# Designing a nanobody against a Bradyrhizobium mobilization protein

The target, a mobilization protein from Bradyrhizobium: MTKAENRAAAKAWHDERMRQRAEDARAEAVAADLAELGRLRHYLVFGRKDGRADRDKLMNAIDDYVEEMTGDRTKLHAQGSSIGA

The starting nanobody, numbered sequentially along its chain: QLQLVESGGGLVQAGGSMRLSCAASGSSSYDLQGWHRQAPGKQRELVAAIYLRLTYLDDSVKGRFTISRDNTKNTVYLQMNSLKVEDTAVYYCARILVYEDEQDYWGQGTQVTVSS

Predicted structure:
Amino acid sequence: MTKAENRAAAKAWHDERMRQRAEDARAEAVAADLAELGRLRHYLVFGRKDGRADRDKLMNAIDDYVEEMTGDRTKLHAQGSSIGA
Amino acid sequence: QLQLVESGGGLVQAGGSMRLSCAASGSSSYDLQGWHRQAPGKQRELVAAIYLRLTYLDDSVKGRFTISRDNTKNTVYLQMNSLKVEDTAVYYCARILVYEDEQDYWGQGTQVTVSS
Repeated sequence: MTKAENRAAAKAWHDERMRQRAEDARAEAVAADLAELGRLRHYLVFGRKDGRADRDKLMNAIDDYVEEMTGDRTKLHAQGSSIGA
Repeated sequence: QLQLVESGGGLVQAGGSMRLSCAASGSSSYDLQGWHRQAPGKQRELVAAIYLRLTYLDDSVKGRFTISRDNTKNTVYLQMNSLKVEDTAVYYCARILVYEDEQDYWGQGTQVTVSS
């Protein structure tokens, strides 16, 4: 193989590695957001019930955002955490 | 103990703009933060909320109001554009500390008056 072919192969390998690192970073960021939104959603379902009439609006906003991020608005609707544990 | 300090508010003509600020002393990165308003004789209502990258705006203010946060200043803003007389109310900022004590914290309230 020529030196030019060797450099091209090395560049292609590095470019793929950088793409994979970027993809992994995005997936980690999405997972972190979902974890924190899951905690907020849990609070809205099971937490204080001091008359916040806005609870359903906020839960819908969370679910809309989760749908945009994952394609599944029910991602955080998993089994009730307090009973299913 | 978390303390919320509101600023902004006052008198503005219809069609005008106003920006409310809510700065906190002490904080958590995972606060549900928002603005509520209460007009005379009406129930307090949620206007806007922010949590992480998620934002919420009530249908009555979409396209006119914006909520944003500056984490370096621990401050939440409500930008109000194209103000209408029906936006006249006392505006309250609020935070819920989801992880810590789950207690609601409220600002003192600031009057916004929109004149025709």

Every structure and binding outcome here is a computed prediction, and none has been measured.

1. What happens if we change binder Tyr99 to Ser in CDR3? Result: Predicted binding is essentially unchanged, and the starting design remains the parent sequence. The tyrosine lies against target Glu36 and Arg39 and hydrogen-bonds to both, whereas the short serine makes no lasting contact. Those interactions apparently contribute little, perhaps because water serves these charged side chains about as well.

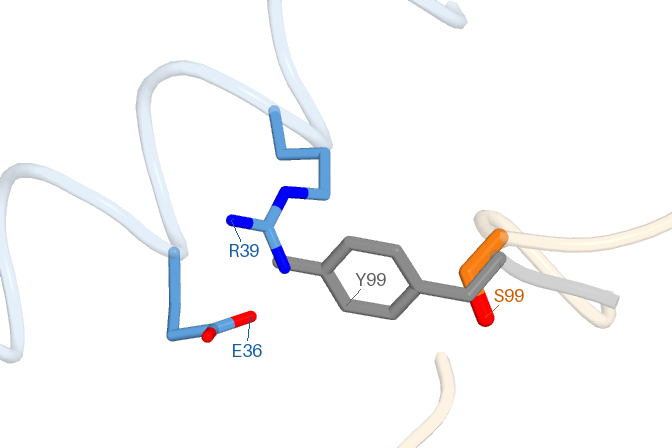
Binder Tyr99 to Ser beside target Glu36 and Arg39, with the old side chain gray, the new one orange and target residues blue. Here and below, any dashes link polar atoms that lie close in one sampled model; only those that persist from model to model count as bonds in the text.

2. What follows from Tyr30 to His in CDR1, Tyr56 to Glu in CDR2 and Gln103 to Asp in CDR3? Result: The mutant is predicted to bind far worse and cannot be placed reliably on the target. In the parent, Tyr30 touches target Glu36, Tyr56 rests on target Lys57, Leu58 and Ala61, and Gln103 has no regular partner. A carboxylate may be a poor match for the largely nonpolar surface under Tyr56, though the three effects cannot be separated.

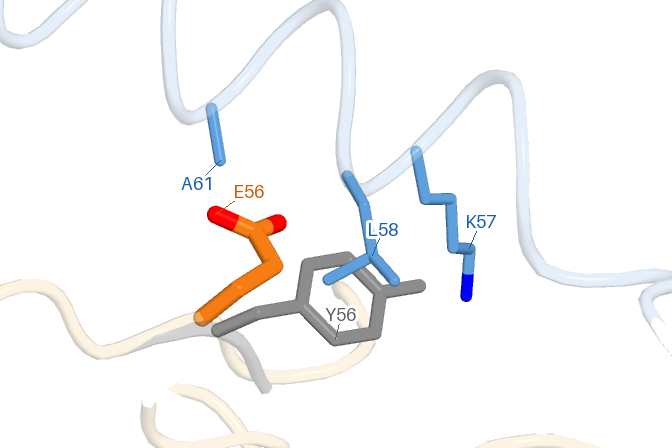
Binder Tyr56 to Glu, with target Lys57, Leu58 and Ala61.

3. How does the binder respond to Leu32 to Ile in CDR1, with Ala49 to Val and Leu52 to Met in CDR2? Result: Predicted binding is reduced. Originally, Leu32 meets target Leu40, Ala49 grazes target Leu58, and Leu52 leans on target Glu36. The mutant's position is too uncertain for its contacts to explain the loss. All three side chains stay hydrophobic, so shape may be the difficulty.

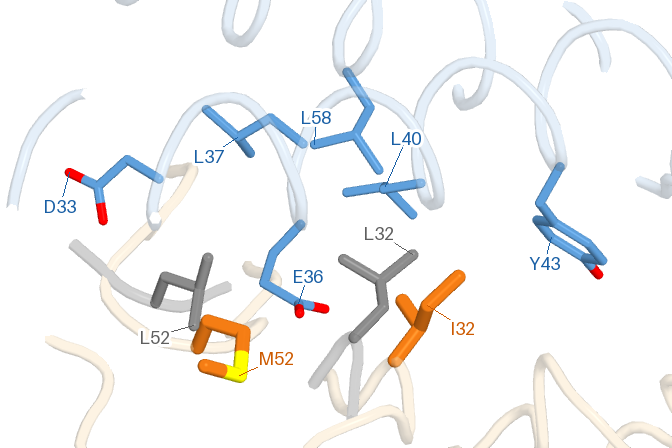
Binder Leu32 to Ile and Leu52 to Met, with target residues including Glu36, Leu40 and Leu58.

4. What if Leu32 to Ile comes with two CDR2 changes, Arg53 to Asn and Tyr56 to Asn? Result: This combination is expected to reduce affinity sharply, and no dependable complex emerges. Besides the Leu32 contact with target Leu40, it puts at risk the salt bridge from Arg53 to target Asp33 and the packing of Tyr56 on target Lys57, Leu58 and Ala61. Asparagine offers neither a charge nor a ring, and either absence could matter.

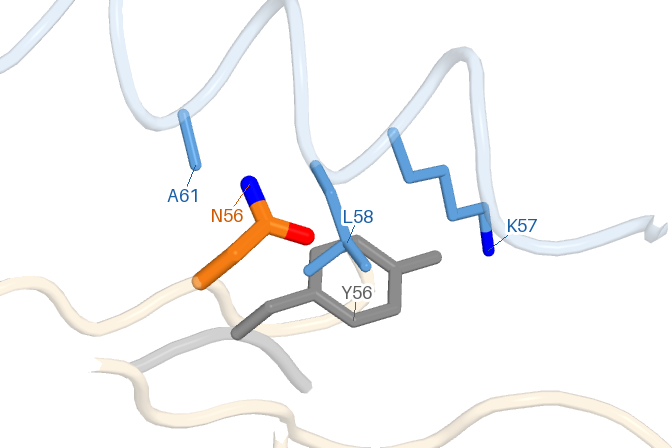
Binder Tyr56 to Asn, with target Lys57, Leu58 and Ala61.

5. What does Tyr56 to Phe do on its own? Result: Predicted binding stays about the same, so the parent sequence keeps its tyrosine. Phenylalanine still covers target Lys57 and Ala61 but leaves target Leu58, which binder Leu32 now touches. The hydroxyl seems dispensable when the ring remains.

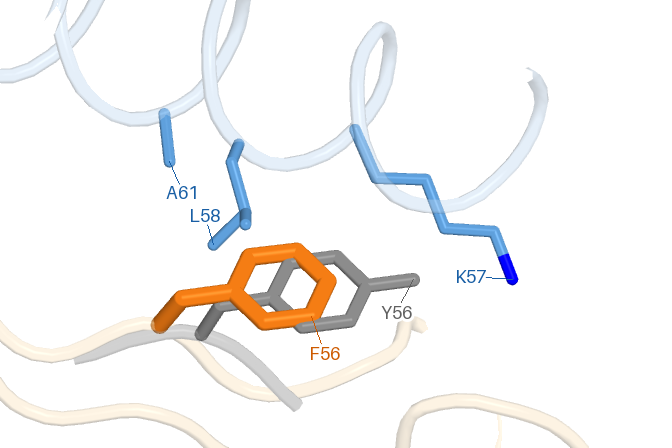
Binder Tyr56 to Phe beside target Lys57, Leu58 and Ala61.

6. How about Tyr30 to Trp in CDR1, plus Ile96 to Thr and Tyr99 to Trp in CDR3? Result: The mutant is predicted to bind about as well as the parent and is not kept. Position 30 still touches target Glu36, and position 96 still meets target Tyr43. Trp99 stays against target Arg39 but loses the tyrosine's hydrogen bonds and its Glu36 contact, while binder Glu102 comes off target Tyr43. These positions appear to accept some variety.

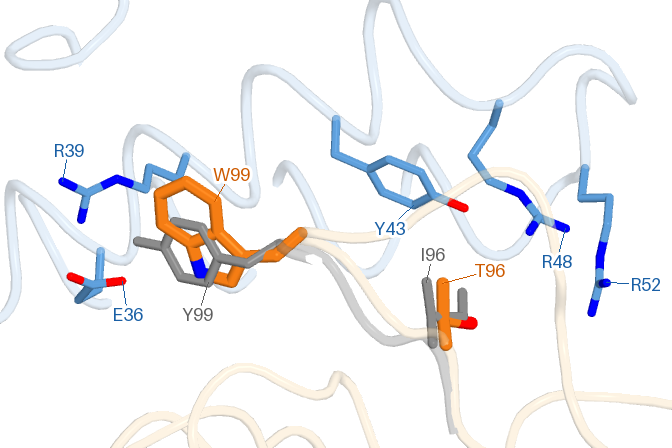
Binder Tyr99 to Trp and Ile96 to Thr, with target residues including Glu36, Arg39 and Tyr43.

7. What comes of Leu52 to Arg and Leu54 to Phe in CDR2, together with Val98 to Thr in CDR3? Result: Predicted binding is improved, and this mutant becomes the parent sequence. Binder Arg52 keeps the contact with target Glu36 and adds a salt bridge to target Asp33. Phe54 covers target Ala61, Ile62 and Tyr65, as leucine does, and also reaches target Leu37. Thr98 only brushes target Leu40 and Tyr43, where valine sits more closely. Charge pairing and fuller hydrophobic packing are plausible reasons for the gain, but no single change can be credited.

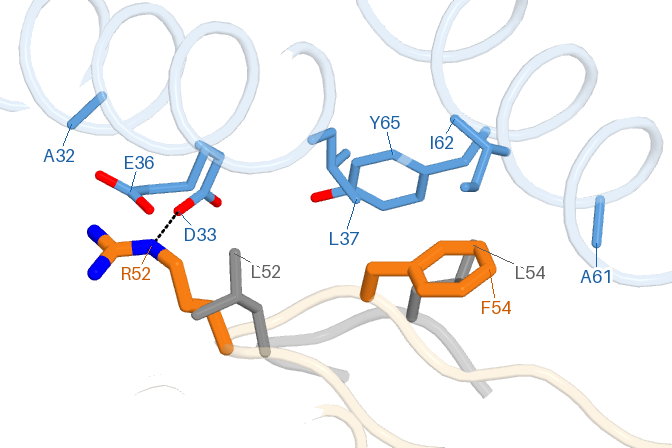
Binder Leu54 to Phe and Leu52 to Arg, with target residues including Asp33, Glu36, Leu37 and Tyr65.

8. What should we expect from Leu32 to Pro, Arg53 to Asp and Phe54 to Tyr? Result: Together they are predicted to impair binding severely, leaving no trustworthy bound structure. In the parent, Arg53 pairs with target Asp33 and hydrogen-bonds to the backbone of target Ala29, so aspartate could turn attraction into repulsion. Proline might also distort CDR1 near target Leu40, and Tyr54 would bring a hydroxyl to a hydrophobic patch.

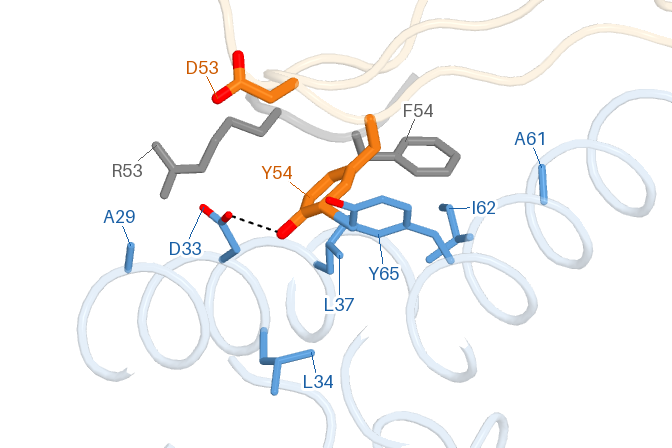
Binder Phe54 to Tyr and Arg53 to Asp, with target residues including Ala29, Asp33, Leu37 and Tyr65.

9. How does Tyr99 to Ser fare in the current parent sequence? Result: Once again, predicted affinity hardly moves, and tyrosine stays. Serine gives up the hydrogen bonds to target Glu36 and Arg39, along with the packing against Arg39, and finds no stable replacement. Two backgrounds now suggest that these contacts are optional.

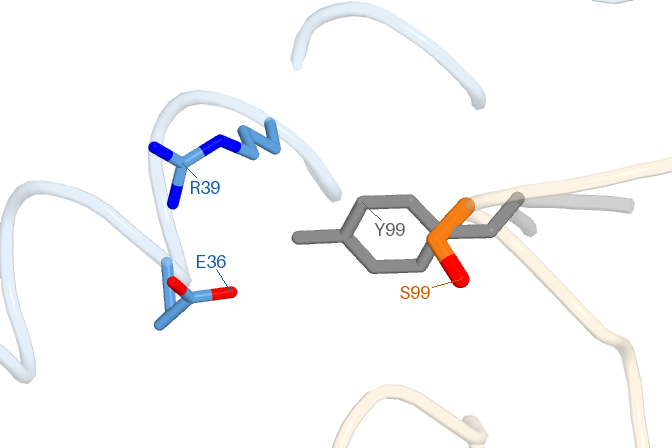
Binder Tyr99 to Ser, with target Glu36 and Arg39.

10. What is the effect of Phe54 to Val in CDR2? Result: Predicted binding is about level with the parent, which retains Phe54. Valine keeps target Leu37, Ala61 and Tyr65 but misses Ile62. Binder Arg53 settles against target Tyr65 and loses its hydrogen bond to target Ala29, and binder Tyr99 loses its bond to target Arg39. In this setting a smaller hydrophobic residue seems sufficient, possibly because its neighbour compensates.

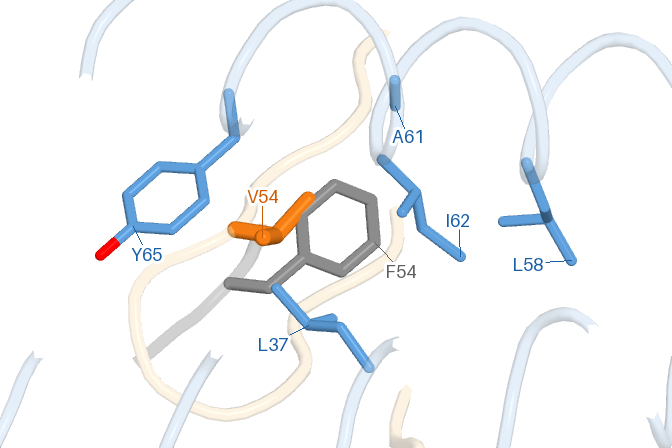
Binder Phe54 to Val among target Leu37, Leu58, Ala61, Ile62 and Tyr65.

11. And if we change binder Arg52 to Lys in CDR2? Result: The mutant is expected to have much the same affinity, so arginine remains. Lysine still lies along target Glu36 but forms no salt bridge with target Asp33, and binder Tyr99 loses its hydrogen bond to Glu36. That particular bridge seems unnecessary, although a positive charge near these acids may still help.

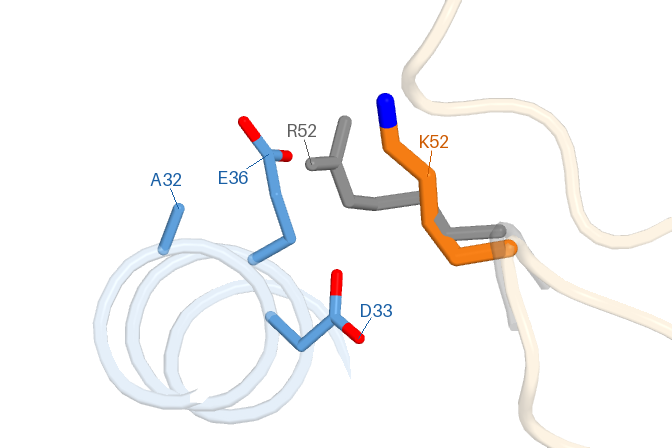
Binder Arg52 to Lys beside target Ala32, Asp33 and Glu36.

12. What happens with Phe54 to Arg in CDR2, plus Tyr99 to Asp and Glu102 to Trp in CDR3? Result: Predicted binding is greatly reduced, with no reliable placement of the binder. Arginine would put a charge where Phe54 meets target Leu37, Ala61, Ile62 and Tyr65, which is probably costly. Asp99 could also repel target Glu36, a partner of the tyrosine. Glu102 only skims target Arg48 in the parent, so it has little contact to lose.

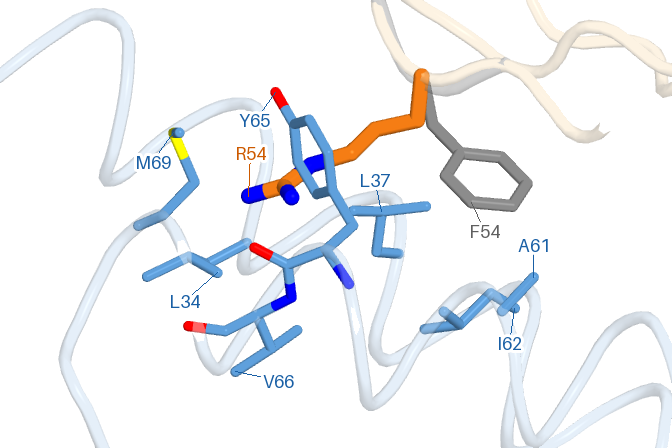
Binder Phe54 to Arg, overlaid on the parent's pose, with target residues including Leu37, Ile62, Tyr65 and Met69.

13. Where do Phe54 to Leu, Tyr56 to Pro and Tyr99 to Leu take us? Result: This mutant is predicted to bind much worse, and its new contacts cannot be established. Leucine already serves at position 54 in the starting design, and position 99 has tolerated serine. Suspicion therefore falls on Pro56, which removes the ring from target Lys57, Leu58 and Ala61 and constrains the CDR2 backbone, though it is not tested alone.

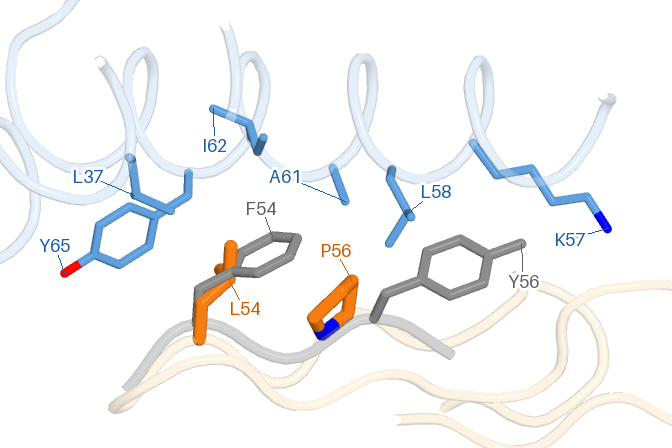
Binder Phe54 to Leu and Tyr56 to Pro, with target residues including Leu37, Lys57, Ala61 and Tyr65.

14. What does Asp58 to Ile in CDR2 do? Result: The change is expected to reduce affinity and is dropped. Aspartate forms a salt bridge with target Lys57, while isoleucine holds no persistent contact. Other contacts go too: binder Tyr51 with target Leu37, binder Arg52 with target Asp33, and binder Tyr56 with target Lys57. This spread suggests that the charge pair helps position CDR2 as a whole.

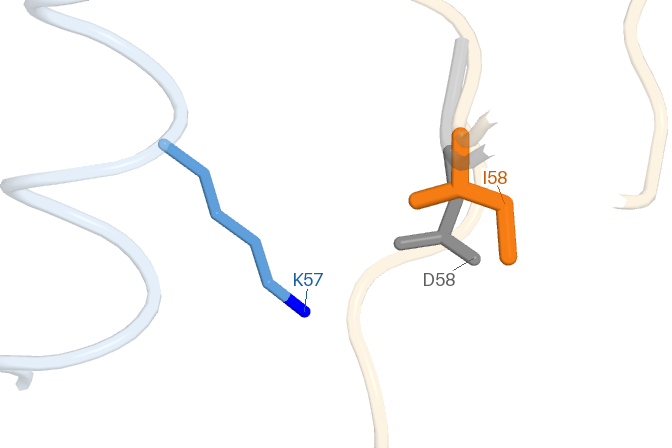
Binder Asp58 to Ile beside target Lys57.

15. How does Tyr56 to Phe behave in the current parent sequence? Result: This time it is predicted to improve binding, and it is carried forward. The ring leaves target Lys57, keeps Leu58 and Ala61, and adds Leu40, Ile62 and Tyr65. Binder Arg52 switches its salt bridge from target Asp33 to Glu36, Phe54 gains target Asp33, and the backbone of binder Thr55 hydrogen-bonds to target Tyr65. Binder Tyr51 loses target Leu37, and Arg53 loses its bond to target Ala29. Without the hydroxyl, the ring may settle more readily among nonpolar residues. Since the same change is neutral in mutant 5, the benefit appears to depend on the changes adopted with mutant 7.

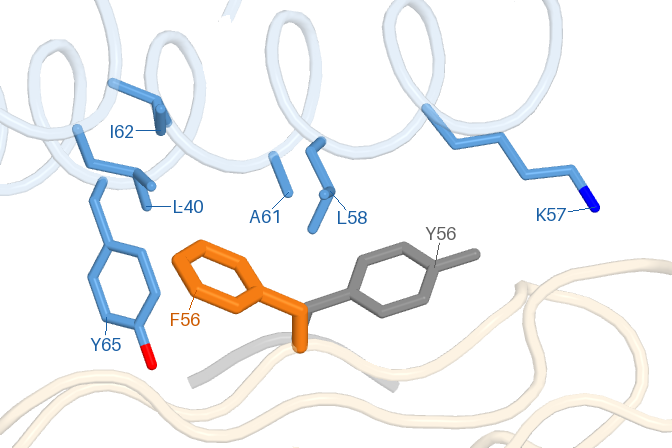
Binder Tyr56 to Phe among target Leu40, Lys57, Leu58, Ala61, Ile62 and Tyr65.

16. What about Tyr30 to Asp in CDR1, with Arg52 to Asn and Phe54 to Ala in CDR2? Result: Predicted affinity falls steeply, and the bound arrangement is unresolved. In the parent, Tyr30 lightly touches target Glu36 and Arg52 pairs with it, so the mutant presents a more negative face to an acidic surface. Alanine also removes the ring that covers target Asp33, Leu37 and Tyr65. Both effects could contribute.

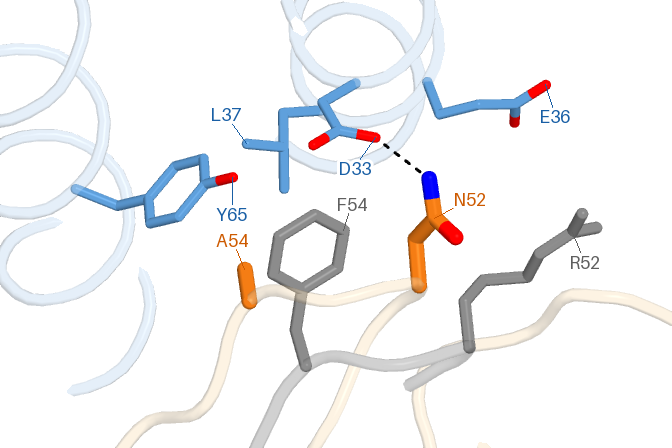
Binder Phe54 to Ala and Arg52 to Asn, with target Asp33, Glu36, Leu37 and Tyr65.

17. What follows from Tyr51 to Leu in CDR2? Result: The mutant is predicted to bind better and becomes the parent sequence. Tyrosine at this stage contacts only target Leu40, whereas leucine fits against Glu36, Leu37 and Leu40. Binder Arg52 trades its bridge to target Glu36 for packing on target Ala32 and Asp33 and a hydrogen bond to the Ala29 backbone. Binder Phe54 leaves target Asp33, and Thr55 loses its bond to target Tyr65. The smaller side chain may let CDR2 sit more snugly along this target helix.

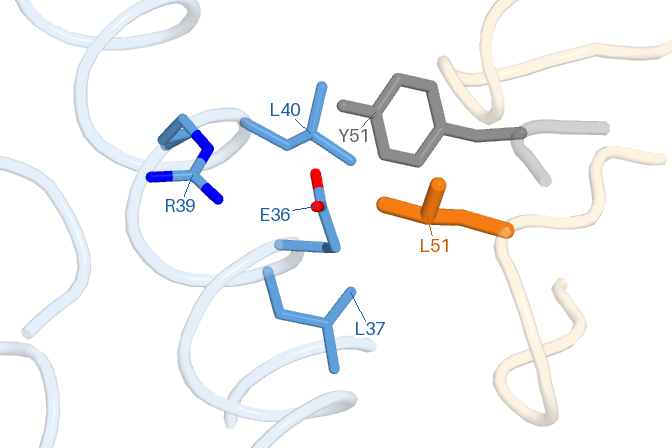
Binder Tyr51 to Leu, with target Glu36, Leu37, Arg39 and Leu40.

18. With Leu51 and Phe56 in place, what does Phe54 to Val do? Result: Predicted binding is now strongly reduced, so phenylalanine stays. As in mutant 10, valine keeps target Leu37, Ala61 and Tyr65 and loses Ile62. Here, however, binder Leu51 also loses target Glu36, and binder Arg52 loses target Ala29 and Ala32. Valine's own contacts do not explain the difference between the two outcomes. Perhaps this arrangement of CDR2 relies more on the large ring for support.

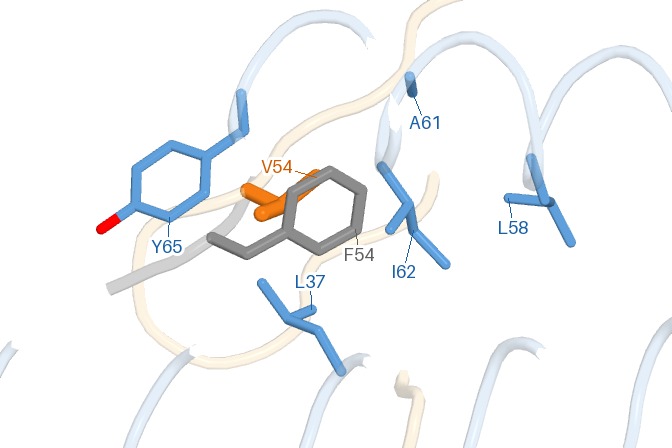
Binder Phe54 to Val, with target Leu37, Leu58, Ala61, Ile62 and Tyr65.

19. What does Glu102 to Trp in CDR3 do alone? Result: Predicted binding is effectively unchanged, and the change is not adopted. Glutamate makes only glancing contact with target Tyr43, and tryptophan finds no consistent partner, so its bulk appears to go unused. Binder Arg52 loses its hydrogen bond to target Ala29 at no evident cost.

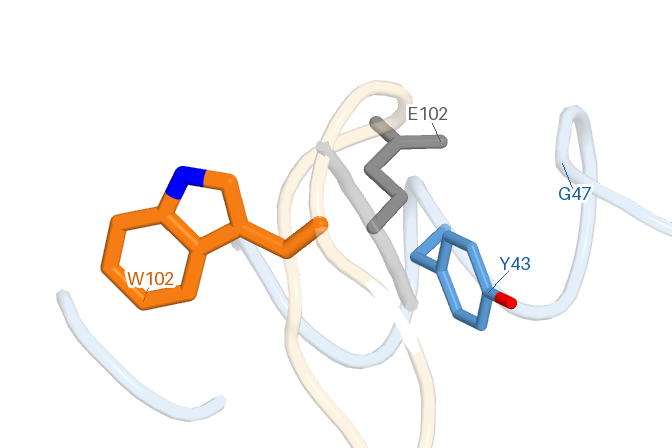
Binder Glu102 to Trp near target Tyr43 and Gly47.

The best design overall is mutant 17, which carries Tyr51 to Leu, Leu52 to Arg, Leu54 to Phe, Tyr56 to Phe and Val98 to Thr. It is predicted to bind far better than the starting nanobody, with moderate confidence in the modelled interface.

Its sequence: QLQLVESGGGLVQAGGSMRLSCAASGSSSYDLQGWHRQAPGKQRELVAAILRRFTFLDDSVKGRFTISRDNTKNTVYLQMNSLKVEDTAVYYCARILTYEDEQDYWGQGTQVTVSS

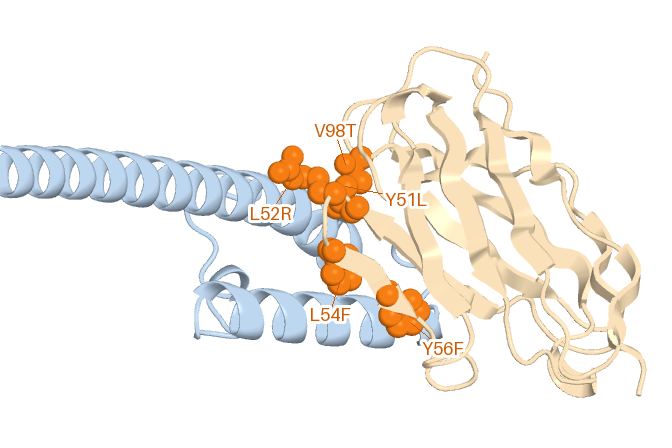
The whole final complex, with the target pale blue, the binder pale orange and side chains that differ from the start as orange spheres.

So what does this target want from a binder? The predictions favor a hydrophobic CDR2 laid across its helices: Leu51 against target Leu37 and Leu40, Phe54 against target Leu37, Ala61, Ile62 and Tyr65, and Phe56 against target Lys57, Leu58 and Ala61. Binder Leu32 and framework Leu46 extend this surface by touching target Leu40 and Leu58, respectively.

Around that core, the predictions favor complementary charges. Binder Arg52 and Arg53 pair with target Asp33, binder Asp58 with target Lys57, and binder Asp104 with target Arg48 and Arg52. Single changes support keeping Asp58 and show that lysine can stand in at binder position 52, while Asp104 is untested. CDR3 positions 99 and 102 appear permissive.

The predictions disfavor losing the acid at binder position 58 and shrinking Phe54 once Leu51 and Phe56 are present. Charged or small polar residues at 54 or 56, proline at 32 or 56, and new acids facing target Asp33 or Glu36 also look best avoided, though that evidence comes only from combined changes. Because the preferences at 54 and 56 shift with the surrounding sequence, a change that is neutral in one parent is worth testing again in the next.